# Recognition of BOLA2 by an antibody Fv

The starting design is an antibody Fv that sits against a largely helical face of BOLA2, a protein from land plants.

Target sequence: MVTKEQVEASLTSKLKPIHLEVIDISGGCGSSFEVEVVSEQFEGKRLLERHRMVNAALEEEMKEIHALSIKKAQTPQQWKPPSQDSATLTKDA

Starting design: VH: QVQLVQSGAEVKKPGSSVKVSCKASGYTFRHASIHWVRQAPGQGLEWMGEILAINGLTDYNQRFKGRVTITADESTSTAYMELSSLRSEDTAVYYCARQDTLTTSSELIWGQGTLVTVSS VL: DIVMTQTPLSLSVTPGQPASISCRSSQSLNEKQAKEGLHWYLQKPGQSPQLLIYELSNRASGVPDRFSGSGSGTDFTLKISRVEAEDVGVYYCMQNSDETITFGQGTKLEIK

Predicted starting complex, target first:
Amino acid sequence: MVTKEQVEASLTSKLKPIHLEVIDISGGCGSSFEVEVVSEQFEGKRLLERHRMVNAALEEEMKEIHALSIKKAQTPQQWKPPSQDSATLTKDA
Amino acid sequence: QVQLVQSGAEVKKPGSSVKVSCKASGYTFRHASIHWVRQAPGQGLEWMGEILAINGLTDYNQRFKGRVTITADESTSTAYMELSSLRSEDTAVYYCARQDTLTTSSELIWGQGTLVTVSS
Amino acid sequence: DIVMTQTPLSLSVTPGQPASISCRSSQSLNEKQAKEGLHWYLQKPGQSPQLLIYELSNRASGVPDRFSGSGSGTDFTLKISRVEAEDVGVYYCMQNSDETITFGQGTKLEIK
């Protein structure tokens, strides 16, 4: 049985993500997962190559799981928290 | 052993469409990406696009301007490439090529090729 | 798109002599792009292409050690230390480090 923690460990070890989210979407059965991965290793990679990199990081887990949904495979530059321009400060006299 | 067997040669008229099939065996189909590459007579190789079999995600060479559609059918372990609005310069041998998605290997295993001739 | 330009386009070599094929990219490839995305294929007469060198310098399974690949930036080279009759065919470089995979135009190798 593949656990969420095993998936997280493998993705962390191989892809060194700055953001990682793993959800077991099979109700805890370990057969279907949804992932979001943000990693510098995706720099210069086409989207399909990024998906291949995620699949390769989970090579052993893929032998037992039925489905993997990759919701996000981005570089840190592509994944930026909302940034706010500083508001212009006005003084009340 | 991994094998890719493509559909047979076709002769088409300008303005029509062609759909070439590529059946995979010797490997679990959902663990493959399938590339399509063509070679005009006496010319070099031109990449057309790719599909990731597990989720159907595609990526296309912009030179075809949406004339190419790549699909995959896991139940038959078959990928398809459809090229529309055919012109005489689309006469070529069309190859499918498989890349393993469970490793980071860049190795491609190629089908035998399908000659498509476009003539009026 | 990154354009890959090969030189020479045709090469006629006496058996046992070395051969060198150059591939130049239209944009500089950084170290990671080259190491991961630069490959060489050989298409023997009447056959589909077959992988020769992957990821810049690694020989594919069954490829003799007389073949080697190297390069950086915009300049990449395939070398054959001693050409043999079985080496006849068309050699292609390929890059897949950009949004579109591109091949060089090919170099035909013949035996004198």

Residues are numbered sequentially along each chain; those marked heavy or light belong to the binder. Heavy Leu52 and Leu57 cover target Leu48 and His51, and heavy Asn55 hydrogen-bonds to that histidine. Nearby, heavy Glu50 forms salt bridges with target Arg46 and Arg52, heavy Asp59 with target Arg46, and light Glu36 with target Lys45. Heavy Arg30 reaches the target backbone at Ile65 and His66.

All structures and outcomes are computed rather than measured, with each effect drawn from a comparison of predicted interfaces. Every round edits the best design so far, called the parent.

## Round 1

With tyrosine in place of heavy Ser33 and leucine in place of heavy Ile54, the variant is predicted to bind less tightly than the parent. Heavy Ser33 hydrogen-bonds to target Arg52, while heavy Ile54 grazes target Asn55 and Met62. The variant cannot be placed reliably, so crowding by the larger tyrosine is only a possibility.

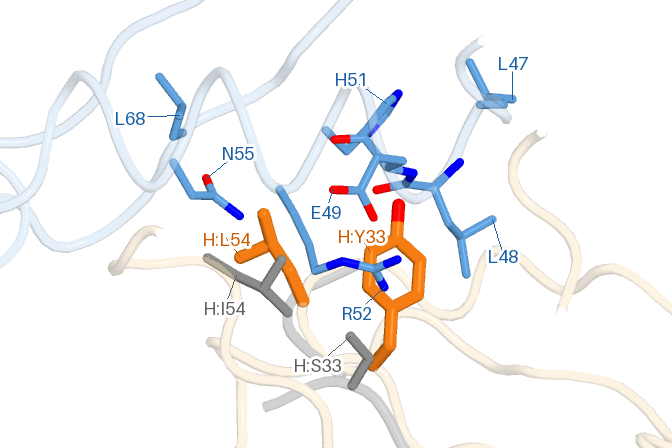
Tyrosine at heavy 33 and leucine at heavy 54, overlaid on the parent's pose, with old side chains gray, new ones orange, and target residues including His51, Arg52 and Asn55 blue. The close-ups each come from a single predicted structure, whose polar contacts are dashed; only those that persist from model to model count as bonds in the text.

## Round 2

With glycine in place of heavy Leu102, engagement with the target likely remains steady. The leucine rests against target Met62, whereas glycine has no lasting contact, suggesting that this packing contributes little overall. The parent is retained.

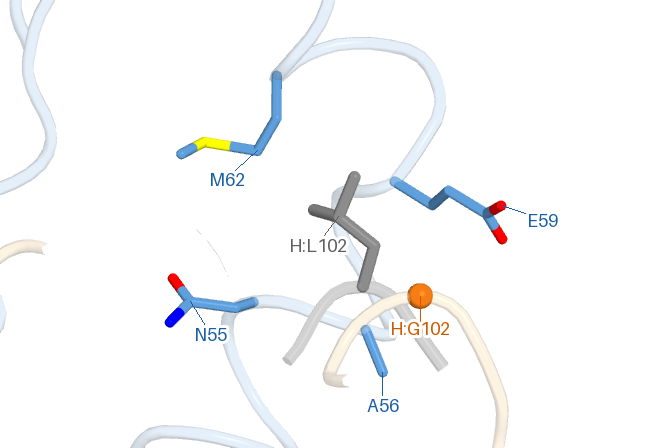
Glycine in place of heavy Leu102, with target Asn55, Ala56, Glu59 and Met62.

## Round 3

Tryptophan in place of heavy Thr101 gives a design predicted to underperform the parent. The threonine lies against target Arg52. A bulky indole may not fit there, although the variant has no dependable pose to confirm this.

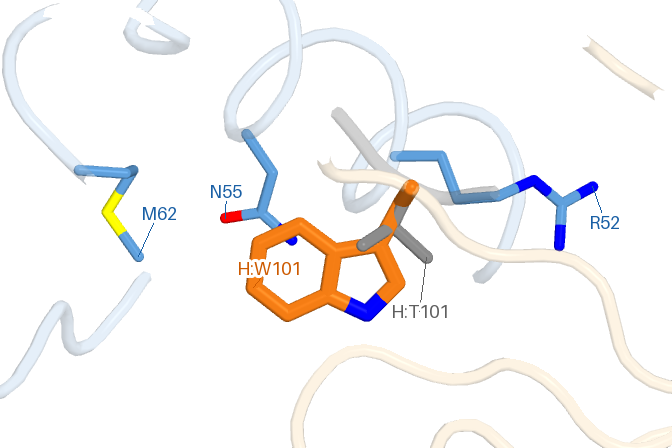
Tryptophan in place of heavy Thr101, with target Arg52, Asn55 and Met62.

## Round 4

Arginine in place of heavy Thr104, with glycine in place of light Thr100, is likely a large improvement. Neither site gains a contact: heavy 104 loses a faint touch on target Ala56, and light 100 still only brushes target Arg46.

Nearby, however, light Asp98 now settles against target Gly44, and their backbones share a hydrogen bond. Glycine's flexibility may let the light CDR3 loop make this approach, though neither edit is tested alone. Both are carried forward.

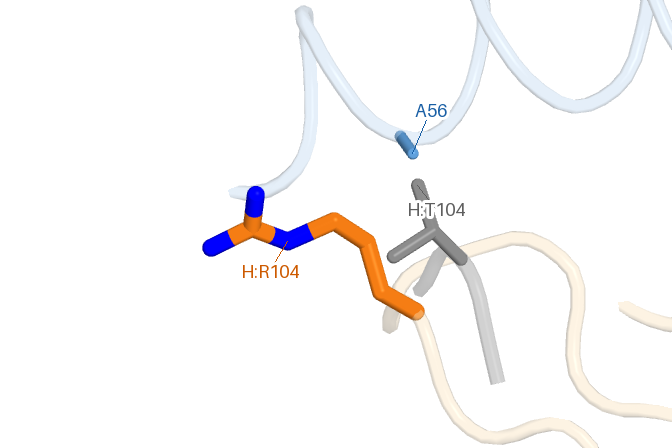
Arginine in place of heavy Thr104, with target Ala56.

## Round 5

For leucine in place of heavy His31, the predicted verdict is an improved binder. Both side chains merely graze target Met62. Meanwhile, heavy Thr101 loses a backbone hydrogen bond with target Ala56, and heavy Leu102 comes off target Met62. A nonpolar leucine may be the better neighbour for methionine, but the contacts do not explain the gain. The edit joins the parent.

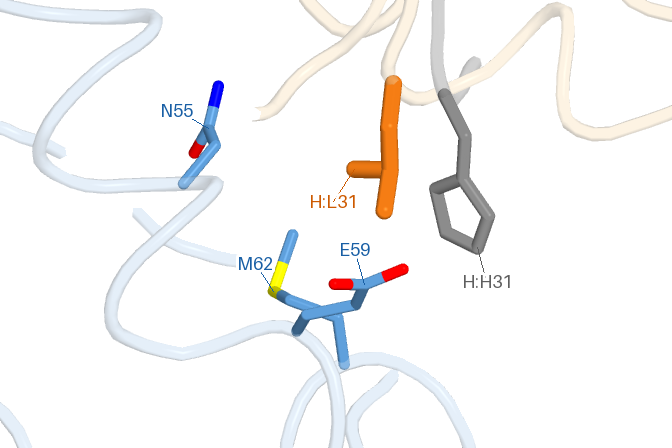
Leucine in place of heavy His31, with target Asn55, Glu59 and Met62.

## Round 6

This variant has alanine in place of heavy Glu50, glycine in place of heavy Leu102 and valine in place of light Glu99. It is predicted to bind more tightly than the parent.

Heavy 50 gives up its salt bridges to target Arg46 and Arg52 and most of its contact with target Leu48. Hydrogen bonds from heavy Ser33 and Gln99 to target Arg52, and from light Asn96 to target Arg46, also disappear. Heavy 102 loses a marginal contact with target Glu59, and light 99 gains one with target Arg46. In return, heavy Asp59 packs against target Arg46 and Leu48, and heavy Leu31 against target Glu59.

Burying a carboxylate means stripping away its water, a cost that salt bridges do not always repay. That may apply here, but the credit cannot be divided. All three edits are carried forward.

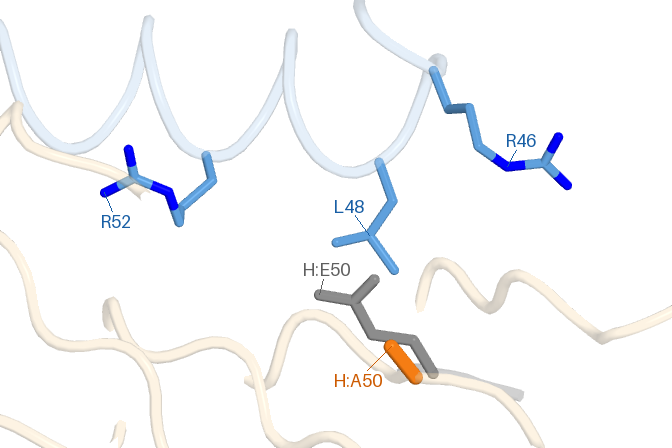
Alanine in place of heavy Glu50, with target Arg46, Leu48 and Arg52.

## Round 7

With histidine in place of heavy Leu31 and proline in place of light Asp98, engagement likely fades sharply. Proline still lies against target Gly44 and bonds to target Arg46, but the backbone bond with Gly44 is gone, as expected of a residue with no amide hydrogen. Histidine keeps contact with target Met62 but not Glu59, and heavy Arg30 loses its bonds to the target backbone. Either edit could contribute.

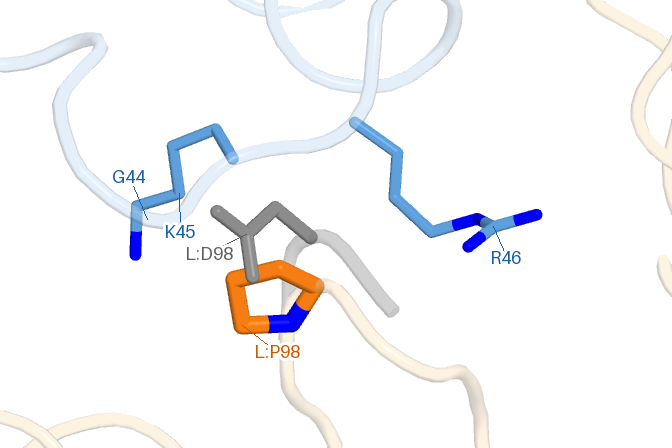
Proline in place of light Asp98, with target Gly44, Lys45 and Arg46.

## Round 8

The pairing of lysine in place of heavy Arg30 and proline in place of heavy Leu31 is predicted to fall far short of the parent. Arginine's branched guanidinium group bonds to the backbone of target Met62, Ile65 and His66. Lysine holds no stable contact, suggesting that positive charge alone is insufficient. Proline may share the blame, since it trades leucine's packing against target Glu59 and Met62 for Ala56 and could reshape the loop.

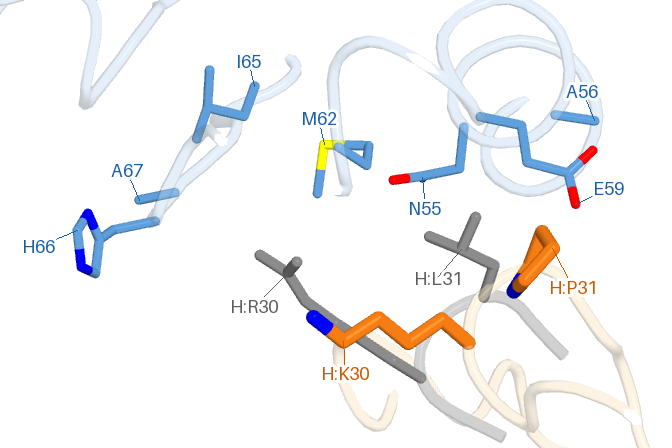
Lysine at heavy 30 and proline at heavy 31, with target residues including Ala56, Glu59, Met62, Ile65 and His66.

## Round 9

Phenylalanine in place of heavy Asp100, asparagine in place of heavy Thr101 and tyrosine in place of light Asp98 are together likely a major setback. The phenylalanine only skims target Arg52 and Glu59. Heavy 101 abandons its hydrogen bond and packing with target Glu59 to lie against target Arg52 and Asn55. Light 98 loses its backbone bonds to target Gly44 and Arg46. The added aromatic surface apparently does little to offset these losses.

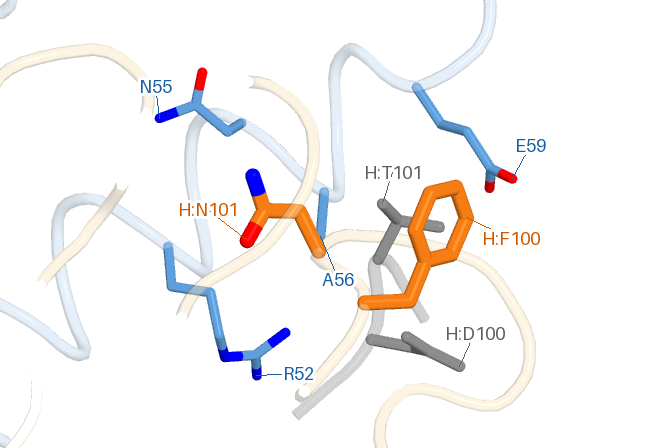
Phenylalanine at heavy 100 and asparagine at heavy 101, with target Arg52, Asn55, Ala56 and Glu59.

## Round 10

The edits are leucine in place of heavy Gly102, glutamine in place of light Asp98 and proline in place of light Gly100. The predicted verdict is a severely impaired binder.

Light 98 and 100 both lose touch with the target, and light Lys32 loses its hydrogen bond to the backbone of target Glu43. Light Val99 gains packing against target Arg46, while heavy Leu102 just reaches target Ala56. The longer glutamine or the rigid proline may disturb the loop shape that meets target Gly44.

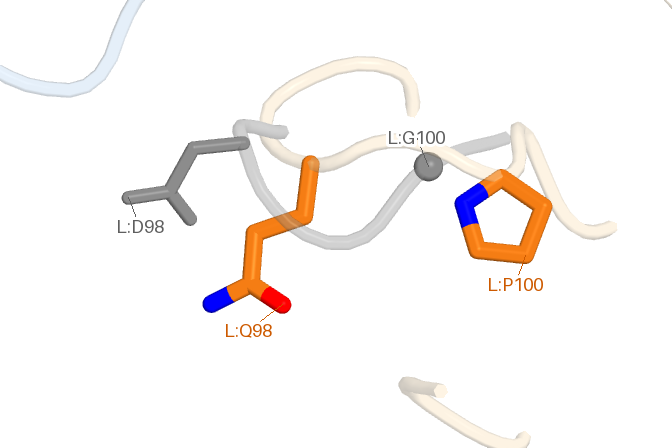
Glutamine at light 98 and proline at light 100, with the parent overlaid on the new pose and no target residue near enough to draw.

## Round 11

With tyrosine in place of light Lys32, tryptophan in place of light Asp98 and leucine in place of light Gly100, the variant is predicted to bind far less tightly. The lysine packs against target Glu43 and bonds to its backbone, despite the like charge of nearby target Lys45; tyrosine finds no steady partner. Tryptophan stays against target Gly44 but lacks the aspartate's backbone bonds. The salt bridge from light Glu36 to target Lys45 also breaks, suggesting that this target loop accommodates bulk poorly.

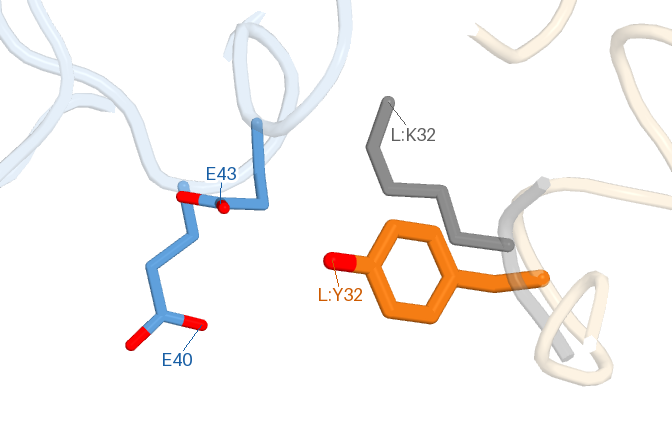
Tyrosine in place of light Lys32, with target Glu40 and Glu43 and the parent overlaid on the new pose.

## Round 12

With asparagine in place of heavy Asp100, engagement is likely unchanged. A glancing contact with target Arg52 becomes a hydrogen bond from the binder's backbone, without evident benefit. The negative charge seems dispensable here, and the parent is retained.

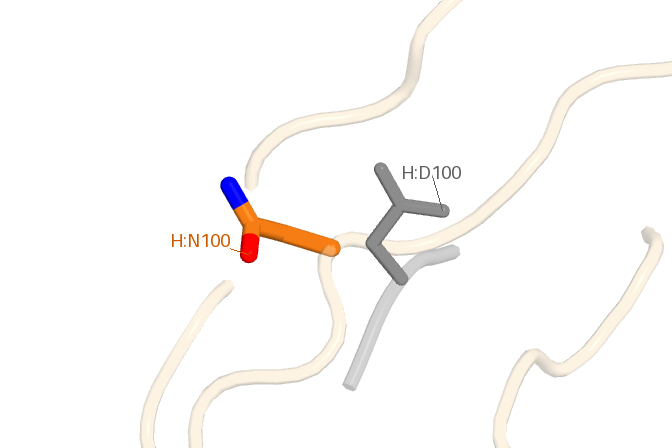
Asparagine in place of heavy Asp100, with no target residue near enough to draw.

## Round 13

A design with aspartate in place of heavy Leu57 and glutamine in place of heavy Arg104 is predicted to trail the parent by a wide margin. Leucine covers target Leu47, Leu48 and His51, whereas aspartate scarcely reaches the last two, and heavy Asn55 loses its bond to target His51. The glutamine does gain a hydrogen bond to target Gln41. A short, charged side chain facing a hydrophobic patch is therefore the more plausible cause.

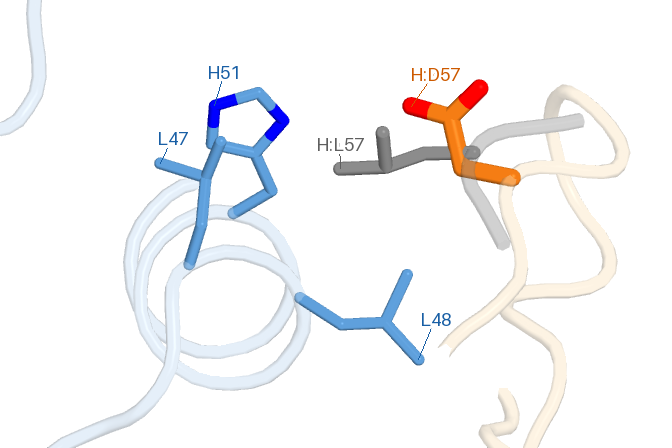
Aspartate in place of heavy Leu57, with target Leu47, Leu48 and His51.

## Round 14

Phenylalanine in place of heavy Leu31, glutamine in place of light Asp98 and serine in place of light Val99 likely amount to a large setback. Phenylalanine keeps target Met62 but loses Glu59, and serine, like valine, only brushes target Arg46. Light 98 again loses its backbone bonds, while heavy Arg30 releases target Ile65 and light Lys32 its bond to target Glu43. Both chains lose hydrogen bonds, so no single cause stands out.

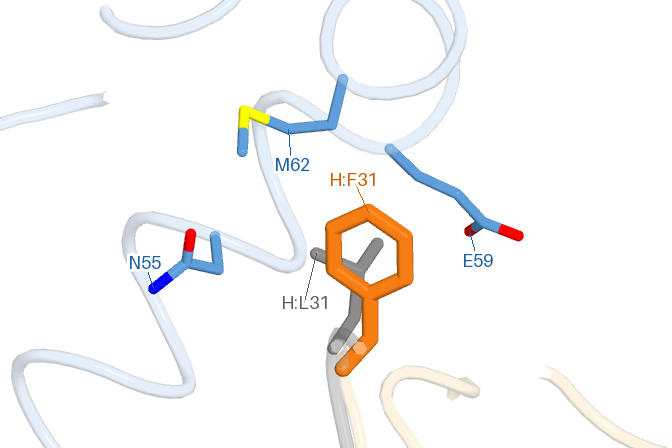
Phenylalanine in place of heavy Leu31, with target Asn55, Glu59 and Met62.

## Round 15

For glycine in place of heavy Asp59, the predicted verdict is a greatly impaired binder. Aspartate forms a salt bridge with target Arg46 and packs against both it and target Leu48; glycine keeps only a faint touch on Leu48. Light Asn96 and Ser97 gain hydrogen bonds to the arginine as light Asp98 loses one, an exchange that apparently cannot replace the missing side chain.

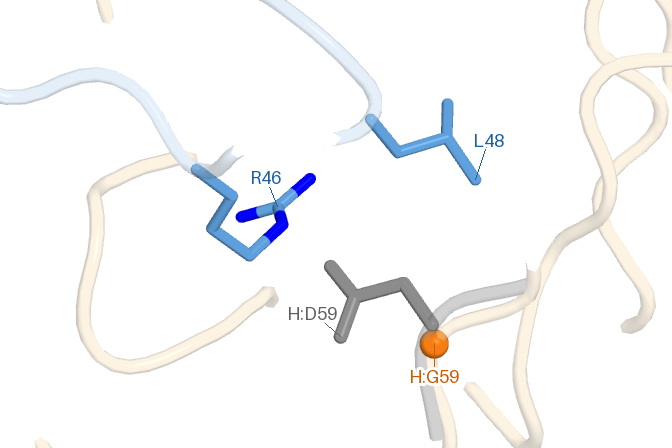
Glycine in place of heavy Asp59, with target Arg46 and Leu48.

## The resulting design

The best design is that of round 6, which has a confidently modelled interface and is predicted to bind far better than the start. It carries heavy Leu31, Ala50, Gly102 and Arg104, with light Val99 and Gly100.

Final design: VH: QVQLVQSGAEVKKPGSSVKVSCKASGYTFRLASIHWVRQAPGQGLEWMGAILAINGLTDYNQRFKGRVTITADESTSTAYMELSSLRSEDTAVYYCARQDTGTRSSELIWGQGTLVTVSS VL: DIVMTQTPLSLSVTPGQPASISCRSSQSLNEKQAKEGLHWYLQKPGQSPQLLIYELSNRASGVPDRFSGSGSGTDFTLKISRVEAEDVGVYYCMQNSDVGITFGQGTKLEIK

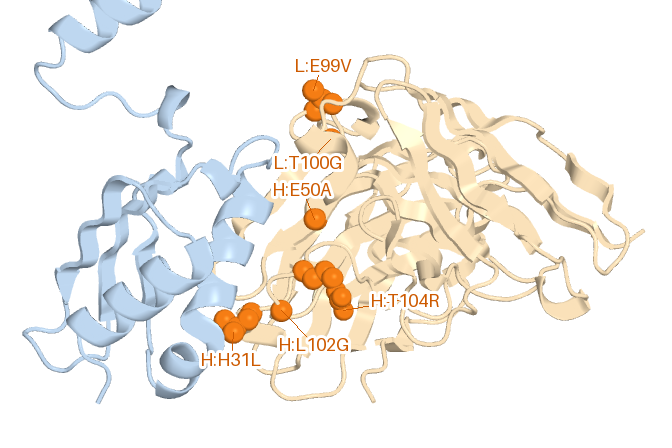
The final complex, with the target pale blue, the binder pale orange and side chains that differ from the start as orange spheres.

## What BOLA2 wants from a binder

The predictions favor hydrophobic cover beside a well-placed negative charge. Leucines at heavy 52 and 57 lie over target Leu48 and His51, with heavy Asn55 bonding to the histidine. Aspartate at heavy 59 pairs with target Arg46, and its value is supported by a single edit. Further acids are not automatically useful: those at heavy 50, heavy 100 and light 99 appear dispensable.

On either side, the predictions favor bonds to the target's backbone. Arginine at heavy 30 reaches target Met62, Ile65 and His66, with leucine preferred to histidine at heavy 31 and a compact threonine at heavy 101 meeting target Glu59. Across the interface, light Lys32, Glu36 and Asp98 hold the target loop from Glu43 to Arg46, perhaps helped by glycine at light 100. Every variant replacing light Asp98 fares far worse, although each also carries other edits.

The computed outcomes argue against removing heavy Asp59 or placing tryptophan at heavy 101. With less certainty, because the edits come in combination, they also discourage a negative charge at heavy 57, and prolines or large aromatic residues in the loops that meet the target's backbone.